# Side-chain variants of a minibinder against a Burkholderiaceae cytochrome c

Target, cytochrome c: MNALSRLVRTLRQHGLPILLLACGAASARAQTIDNARALQNYTLNCMGCHSPTGAGVAGKIPPLRHALGYFMHLPQGREFAVRVPGASNSALDDSELAEVVNWLLISYNREELPADFRPYTAEEVARLRRPALAEVAQRRAHLVEMLHRQGITDVKPSY

Starting minibinder, 94 residues: MKVLGLKFDPENAKKDKKKLKKWIKKELKKAGLGDFTDKDIKILVKLFYYYAKYNPKVEEFKKTFEYYNEKIKGLSPEDAEKIIELYEKFLKQQ

Co-folded model of the target and the binder:
């Protein structure tokens, strides 16, 4: 057996890890949000209460735009966002709800999101989504207090 | 003259959207745009109703509908403009 045969075999072994990394890039592509489907689902399931812009209704319906993203700084906030009755009880399946909520966060809350924001998965939504929260306003006010204690003060307890 | 007489309050929301749905279906047929699924009709009704209720700029309705059309519905630019004109007609009749 000569040294060239051993060298070629060694290079083949090192080449396999590189090929596997390329497969990982394809998986990252599969995680993109379908913005049109998300907008369609927002229109069908969310817009009636939260308005076309996500601004909500002063004194009645909390805003999603420039507001929801602050809650992503808390694990309890990630749970809250999918357990509100409008999300928990919606006709969307867990994958569709994850997509709409991720779309809302990225489209309406880019500046408010934590730098290390990890998008929801269908699996996470399935774990967190139910049961629907009974006392939403009280839970939201508590979360806002927690955010204020962390120095995130732009989110208001009232709306 | 108000053709639809929509109230835009919670008590009348279901009736308002039913009236708007009938009107939209009639106007689409008149315009030769009969290839809308029930899901497409539901989306149009909600876009017309909630943009009018919350009174955002007409330009915002146009941007949203053009994006929906580009990615999902696929109407020609000419036919997409008919829908935008239909929204403007709807606003005038309120």
């Amino acid at each position: 057996m000569n040294a060239l045969s051993r060298l070629v075999r060694t290079l083949r072994q090192h080449g396999l890890p590189i090929l596997l990394l390329a497969c990982g890039a394809a998986s990252a592509r599969a995680q993109t949000i379908d913005n049109a489907r998300a907008l369609q689902n927002y229109t069908l399931n969310c817009m009636g209460c939260h308005s076309p812009t996500g601004a909500g209704v002063a004194g009645k319906i909390p805003p999603l735009r420039h507001a929801l993203g602050y809650f992503m700084h808390l694990p309890q906030g990630r749970e809250f966002a999918v357990r509100v009755p409008g999300a928990s009880n919606s006709a969307l399946d867990d994958s569709e709800l994850a997509e709409v909520v991720n779309w809302l966060l990225i489209s309406y809350n880019r500046e408010e999101l934590p730098a290390d924001f990890r998008p929801y998965t269908a699996e996470e939504v399935a774990r967190l989504r139910r049961p629907a929260l009974a006392e939403v306003a009280q839970r939201r006010a508590h979360l806002v207090e927690m955010l204020h204690r962390q120095g995130i003060t732009d989110v208001k307890p009232s709306y | 003259m108000k053709v639809l007489g929509l109230k835009f309050d919670p008590e009348n929301a279901k009736k308002d959207k039913k009236k708007l749905k009938k009107w939209i279906k009639k106007e689409l047929k008149k315009a030769g745009l009969g290839d809308f699924t029930d899901k497409d009709i539901k989306i149009l009704v909600k876009l017309f109703y909630y943009y009018a209720k919350y009174n955002p700029k007409v330009e915002e309705f146009k941007k949203t509908f053009e994006y929906y059309n580009e990615k999902i519905k696929g109407l020609s630019p000419e036919d997409a403009e008919k829908i935008i004109e239909l929204y403007e007609k709807f606003l005038k009749q309120q």

The site centred on a largely helical stretch of the target from N35 to G48, followed by a loop carrying S51 and P52. Along it, nonpolar L39, L44 and M47 lay among polar Q40, N41 and T43. Binder helix 2 ran from target Q40 to the loop, while helix 3 covered target N35 to Q40.

All structures and binding effects here were computed, and none was measured. Each mutant was compared with its parent, the best design up to that point, and mutations were carried forward only where stated.

## K39->H + Y50->S

Binder K39 rested against target Q40, and Y50 against target M47 and G48. The double mutant was predicted to underperform the parent, and no reliable pose emerged. Serine may have left the methionine uncovered, but the two mutations were not separated.

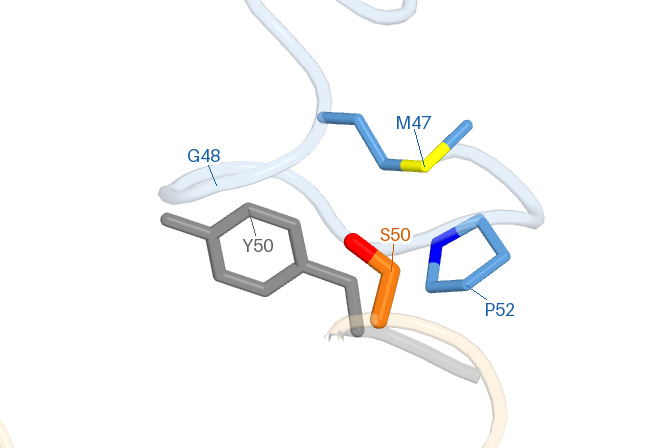
Y50->S overlaid on the parent's pose near target M47, G48 and P52, with the old side chain gray, the new one orange and target residues blue. Here and below, any dashes link polar atoms that lie close in one sampled model; the text follows the consensus of the predictions, so the two can differ.

## K39->F + I43->K

Binder K39 and I43 both touched target Q40, and I43 also reached target L44. Modelled binding was looser than the parent's, with an uncertain pose. A charge beside the target leucine was a plausible cost, although the phenylalanine could also have contributed.

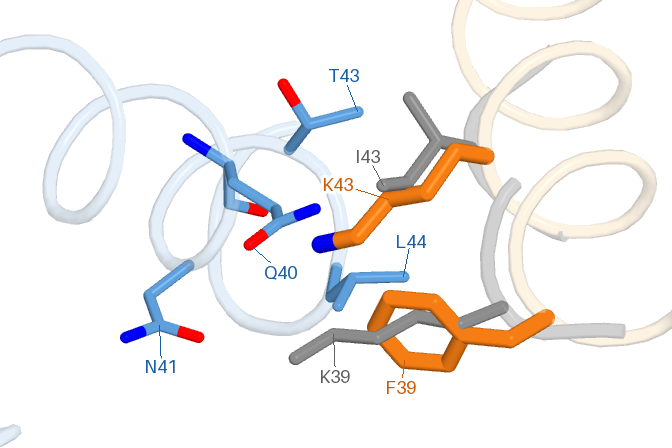
K39->F + I43->K overlaid on the parent's pose, with target Q40, N41, T43 and L44.

## K42->M + L47->R

Binder K42 lay against target L44, and L47 against target T43 and M47. Set against the parent, this mutant was a weaker binder in the prediction and could not be placed reliably. Arginine probably suited the methionine surface poorly, though neither mutation was tested alone.

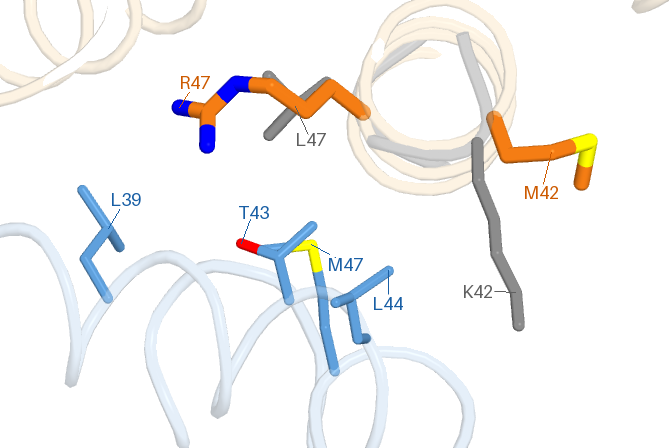
K42->M + L47->R overlaid on the parent's pose, with target L39, T43, L44 and M47.

## Y54->L

Binder Y54, in helix 2, hydrogen-bonded to the backbone of target G48 and touched target S51, P52 and V57. With leucine, the binder was predicted to underperform the parent. Its pose was unresolved, but leucine lacked both the hydroxyl and the reach of tyrosine, and either may have mattered.

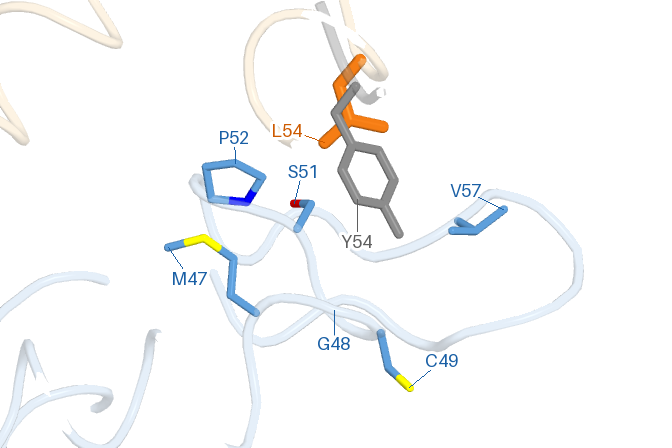
Y54->L beside target G48, S51, P52 and V57.

## Y50->L

The ring of binder Y50 covered target M47 and G48. Computed binding was looser with leucine, and no dependable pose was obtained. The result suggested that a nonpolar side chain alone could not replace the broad tyrosine ring.

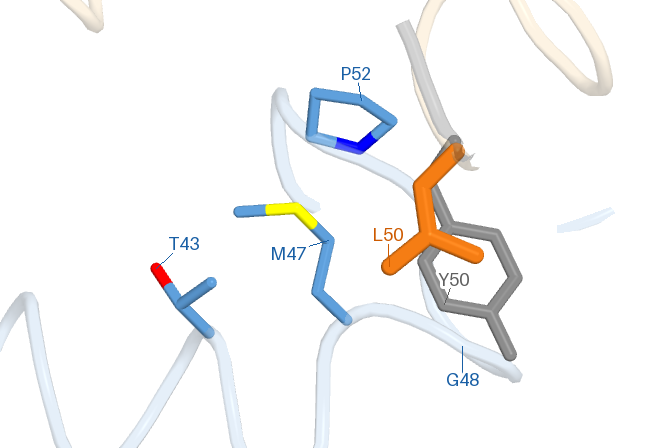
Y50->L beside target T43, M47, G48 and P52.

## K39->S

Serine replaced the binder lysine that leaned on target Q40. Set against the parent, the mutant was predicted to be a roughly equivalent binder. S39 made no lasting contact, and binder L47 lost target M47, so these contacts apparently counted for little in this parent.

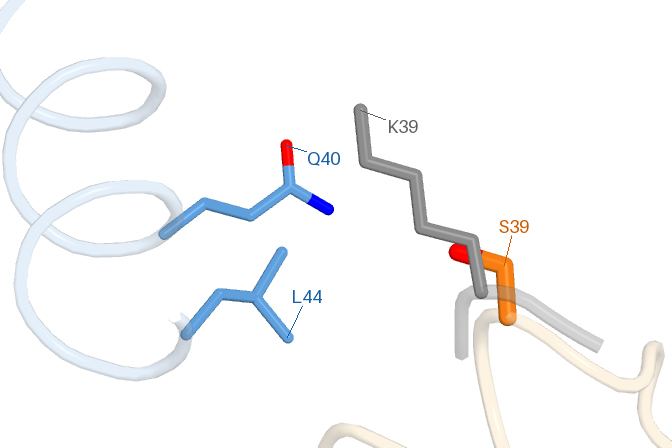
K39->S beside target Q40 and L44.

## Y54->E + Y67->R

Binder Y54 met target G48 and the adjoining loop, while Y67, in helix 3, lay on target N35, A36 and L39. The mutant underperformed the parent in the calculation and had no trustworthy pose. Exchanging rings for charged groups may have spoiled the packing at either position.

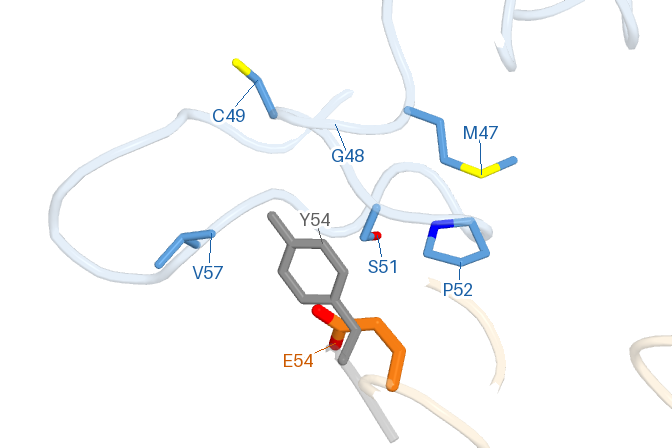
Y54->E beside target G48, S51, P52 and V57.

## Y67->L

Here leucine alone replaced the binder tyrosine over target N35, A36 and L39. Predicted binding was about level with the parent's. The ring thus seemed dispensable, although the pose was too uncertain to show whether leucine took over its contacts.

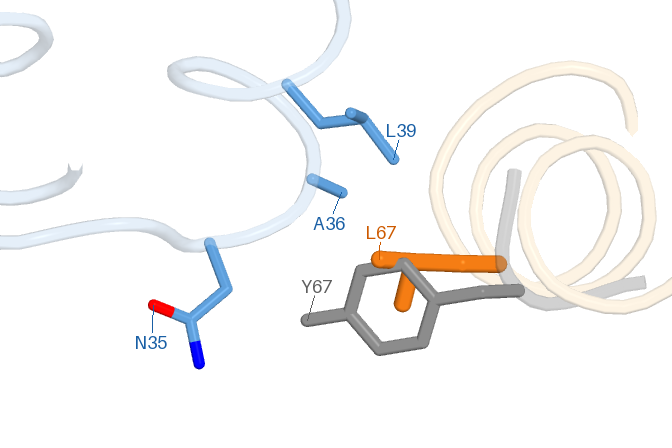
Y67->L beside target N35, A36 and L39.

## K73->Y

Binder K73, in helix 3, had no persistent contact with the target. The tyrosine mutant was predicted to be a far stronger binder and became the parent.

Y73 made no persistent contact either. Elsewhere, binder K39 gained a hydrogen bond to target Q40, I43 reached target T43, and Y50 reached target S51. Binder K42, L47 and Y50 lost target L44, T43 and G48, respectively. An indirect effect on the seating of the helices was possible, but the contacts did not explain so large a gain.

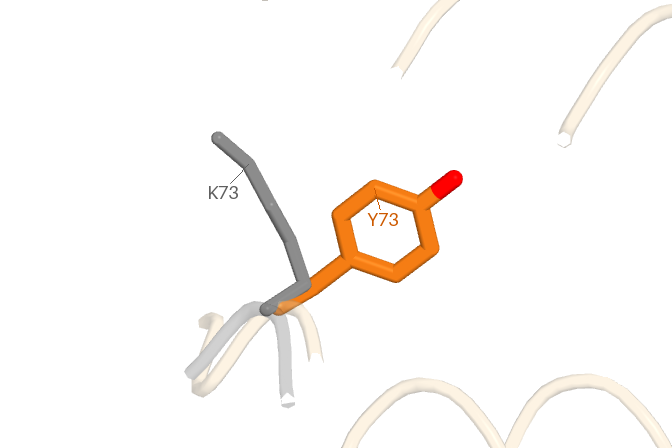
K73->Y with the old binder overlaid on the new pose and no target residue near enough to draw.

## D40->E + I43->V

In helix 2, binder D40 only grazed target Q40, while I43 sat against target Q40, T43 and L44. The mutant was predicted to outperform the parent, and both mutations were kept.

E40 still only brushed target Q40, and V43 retained all the partners of isoleucine. The hydrogen bond from binder K39 moved from target Q40 to N41. The smaller valine may have let the helix settle differently, but neither mutation could be credited alone.

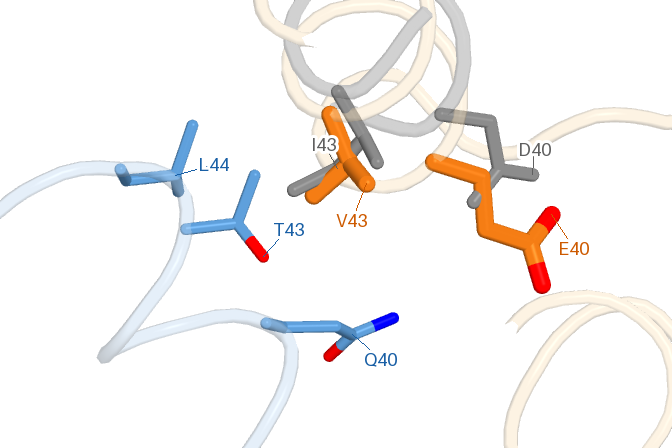
D40->E + I43->V beside target Q40, T43 and L44.

## Y50->A

Binder Y50 now spanned target M47, S51 and P52. With alanine, modelled binding was far looser. A50 touched only target P52, the pose shifted, and binder K39 lost its bond to target N41, although K46 gained target T43. As with leucine earlier, a smaller side chain seemed unable to bridge the target's helix and loop.

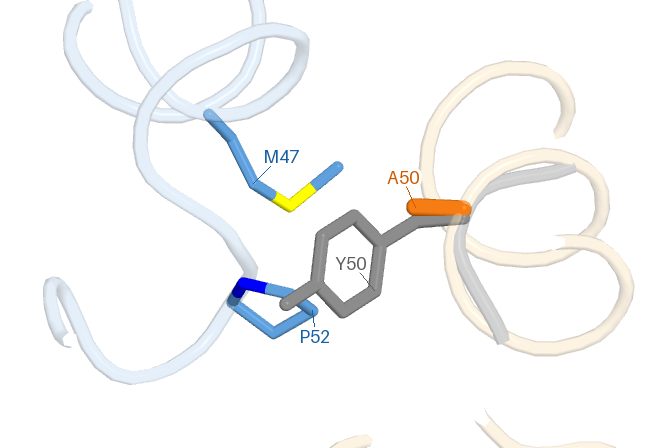
Y50->A near target M47 and P52, with the old binder overlaid on the new pose.

## K39->Q + L47->F

Binder K39 lay along target Q40 and L44 and hydrogen-bonded to target N41, while L47 touched target M47. Set against the parent, the mutant was a far weaker binder by prediction, with no reliable pose. Glutamine may have lacked the reach, or phenylalanine may have crowded the methionine.

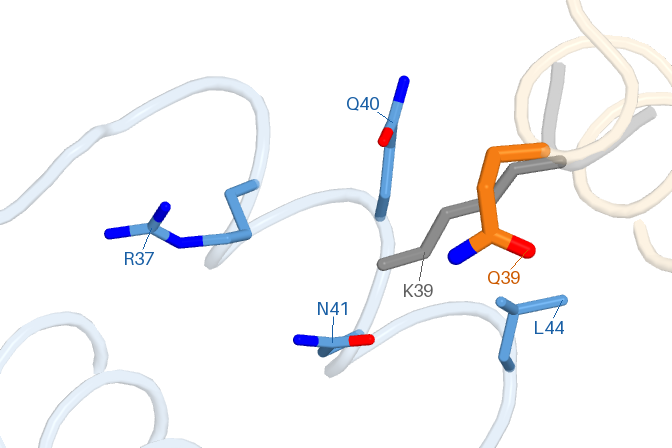
K39->Q beside target R37, Q40, N41 and L44.

## Y51->L

Binder Y51, in helix 2, rested on target P52. The leucine mutant was predicted to underperform the parent by a wide margin. L51 still touched the proline, but the binder shifted. Its Y50 and Y54 gained contacts around target G48, while K39 lost target N41 and L44, and L47 lost target M47. Aromatic rings pair well with proline, and this one may have held helix 2 in register.

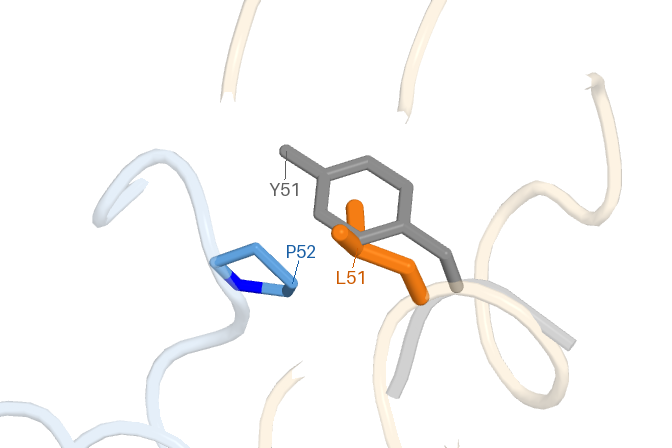
Y51->L near target P52, with the old binder overlaid on the new pose.

## K39->H + I72->Q

Binder K39 engaged target Q40, N41 and L44, and I72, in helix 3, nestled against target A36, L39 and Q40. Computed binding was far looser. In a shifted pose, both new residues hydrogen-bonded to target Q40, but the isoleucine's packing and the bond to target N41 were gone. The new polar contacts apparently did not repay those losses.

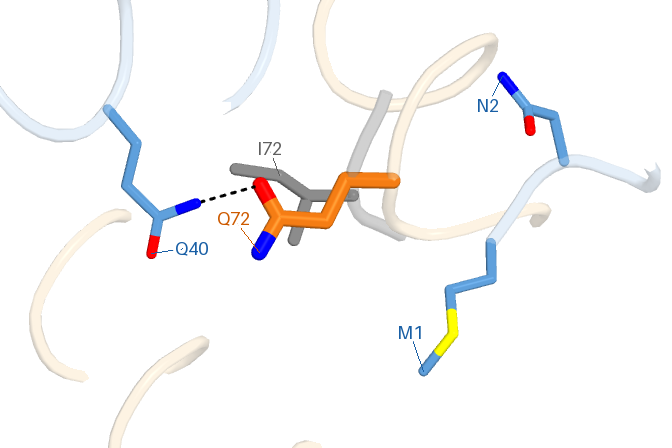
I72->Q near target M1, N2 and Q40, with the old binder overlaid on the new pose.

## V43->D

Binder V43 fitted against target Q40, T43 and L44. The aspartate mutant was predicted to be a far weaker binder than the parent and could not be placed with confidence. Stripping water from a carboxylate beside leucine was probably costly, in keeping with the earlier mutant that carried lysine here.

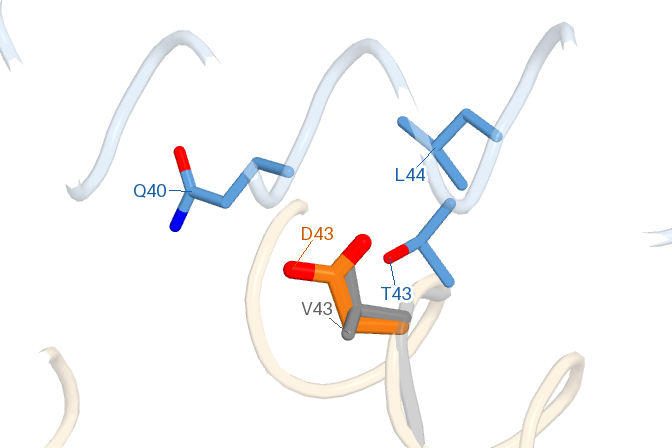
V43->D overlaid on the parent's pose, with target Q40, T43 and L44.

## K39->H

Histidine alone replaced the binder lysine that contacted target Q40, N41 and L44. The mutant greatly underperformed the parent in the model. H39 bonded to target Q40 instead of N41, the pose moved, and binder V43 lost target L44. This mutation could therefore have accounted for the loss with K39->H + I72->Q. Since serine had been tolerated earlier, lysine's reach may have mattered only once it engaged target N41.

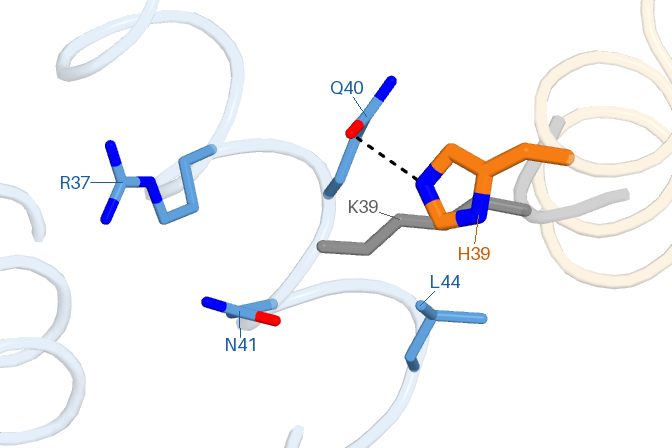
K39->H beside target R37, Q40, N41 and L44.

## K71->Q

Binder K71, in helix 3, lay against target L39. With glutamine, predicted binding was tighter, and the mutation was kept. Q71 held the same contact, while a shift in pose brought binder loop residue D35 onto target M1. A neutral side chain may have suited the leucine better, or the gain may have come from the shift.

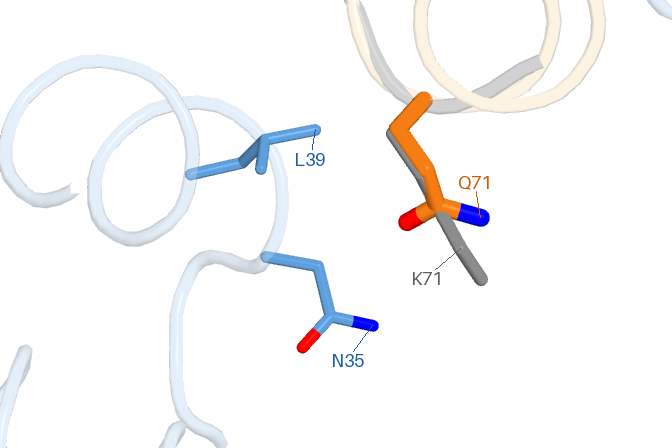
K71->Q near target N35 and L39, with the old binder overlaid on the new pose.

## D40->E + I43->V + K71->Q + K73->Y

The best design of the series was: MKVLGLKFDPENAKKDKKKLKKWIKKELKKAGLGDFTDKEIKVLVKLFYYYAKYNPKVEEFKKTFEYYNEQIYGLSPEDAEKIIELYEKFLKQQ

It was predicted to bind far better than the starting design, through a confidently modelled interface. Binder Y68 touched target L39 and hydrogen-bonded to target T43. Near the target's N terminus, binder D35 bonded to the backbone of target M1, E40 formed a salt bridge with target R6, and the Y73 backbone bonded to target R9.

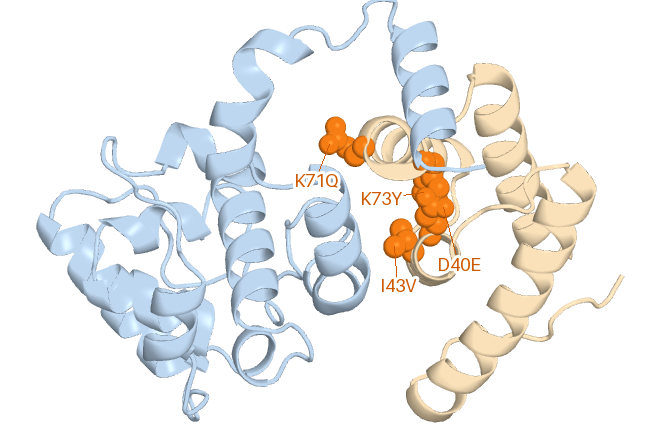
The final complex, with the target pale blue, the binder pale orange and side chains that differ from the start as orange spheres.

## What the target asked of a binder

On binder helix 2, the predictions favored tyrosines at 50 and 51 over target M47 and P52, a compact nonpolar residue at 43 against target T43 and L44, and lysine at 39 where it could reach target N41. Tyrosine at 54 was preferred in the starting design, although it made no final contact. Leucine remained at 47, its replacements having been tried only in pairs.

On helix 3, Y67, Y68, Q71 and I72 surrounded target L39. The predictions tolerated leucine at 67 and preferred glutamine to lysine at 71. They strongly preferred tyrosine to lysine at 73, for reasons the contacts left open. They disfavored charge at binder position 43, histidine at 39, and smaller side chains in place of the rings facing the target's loop.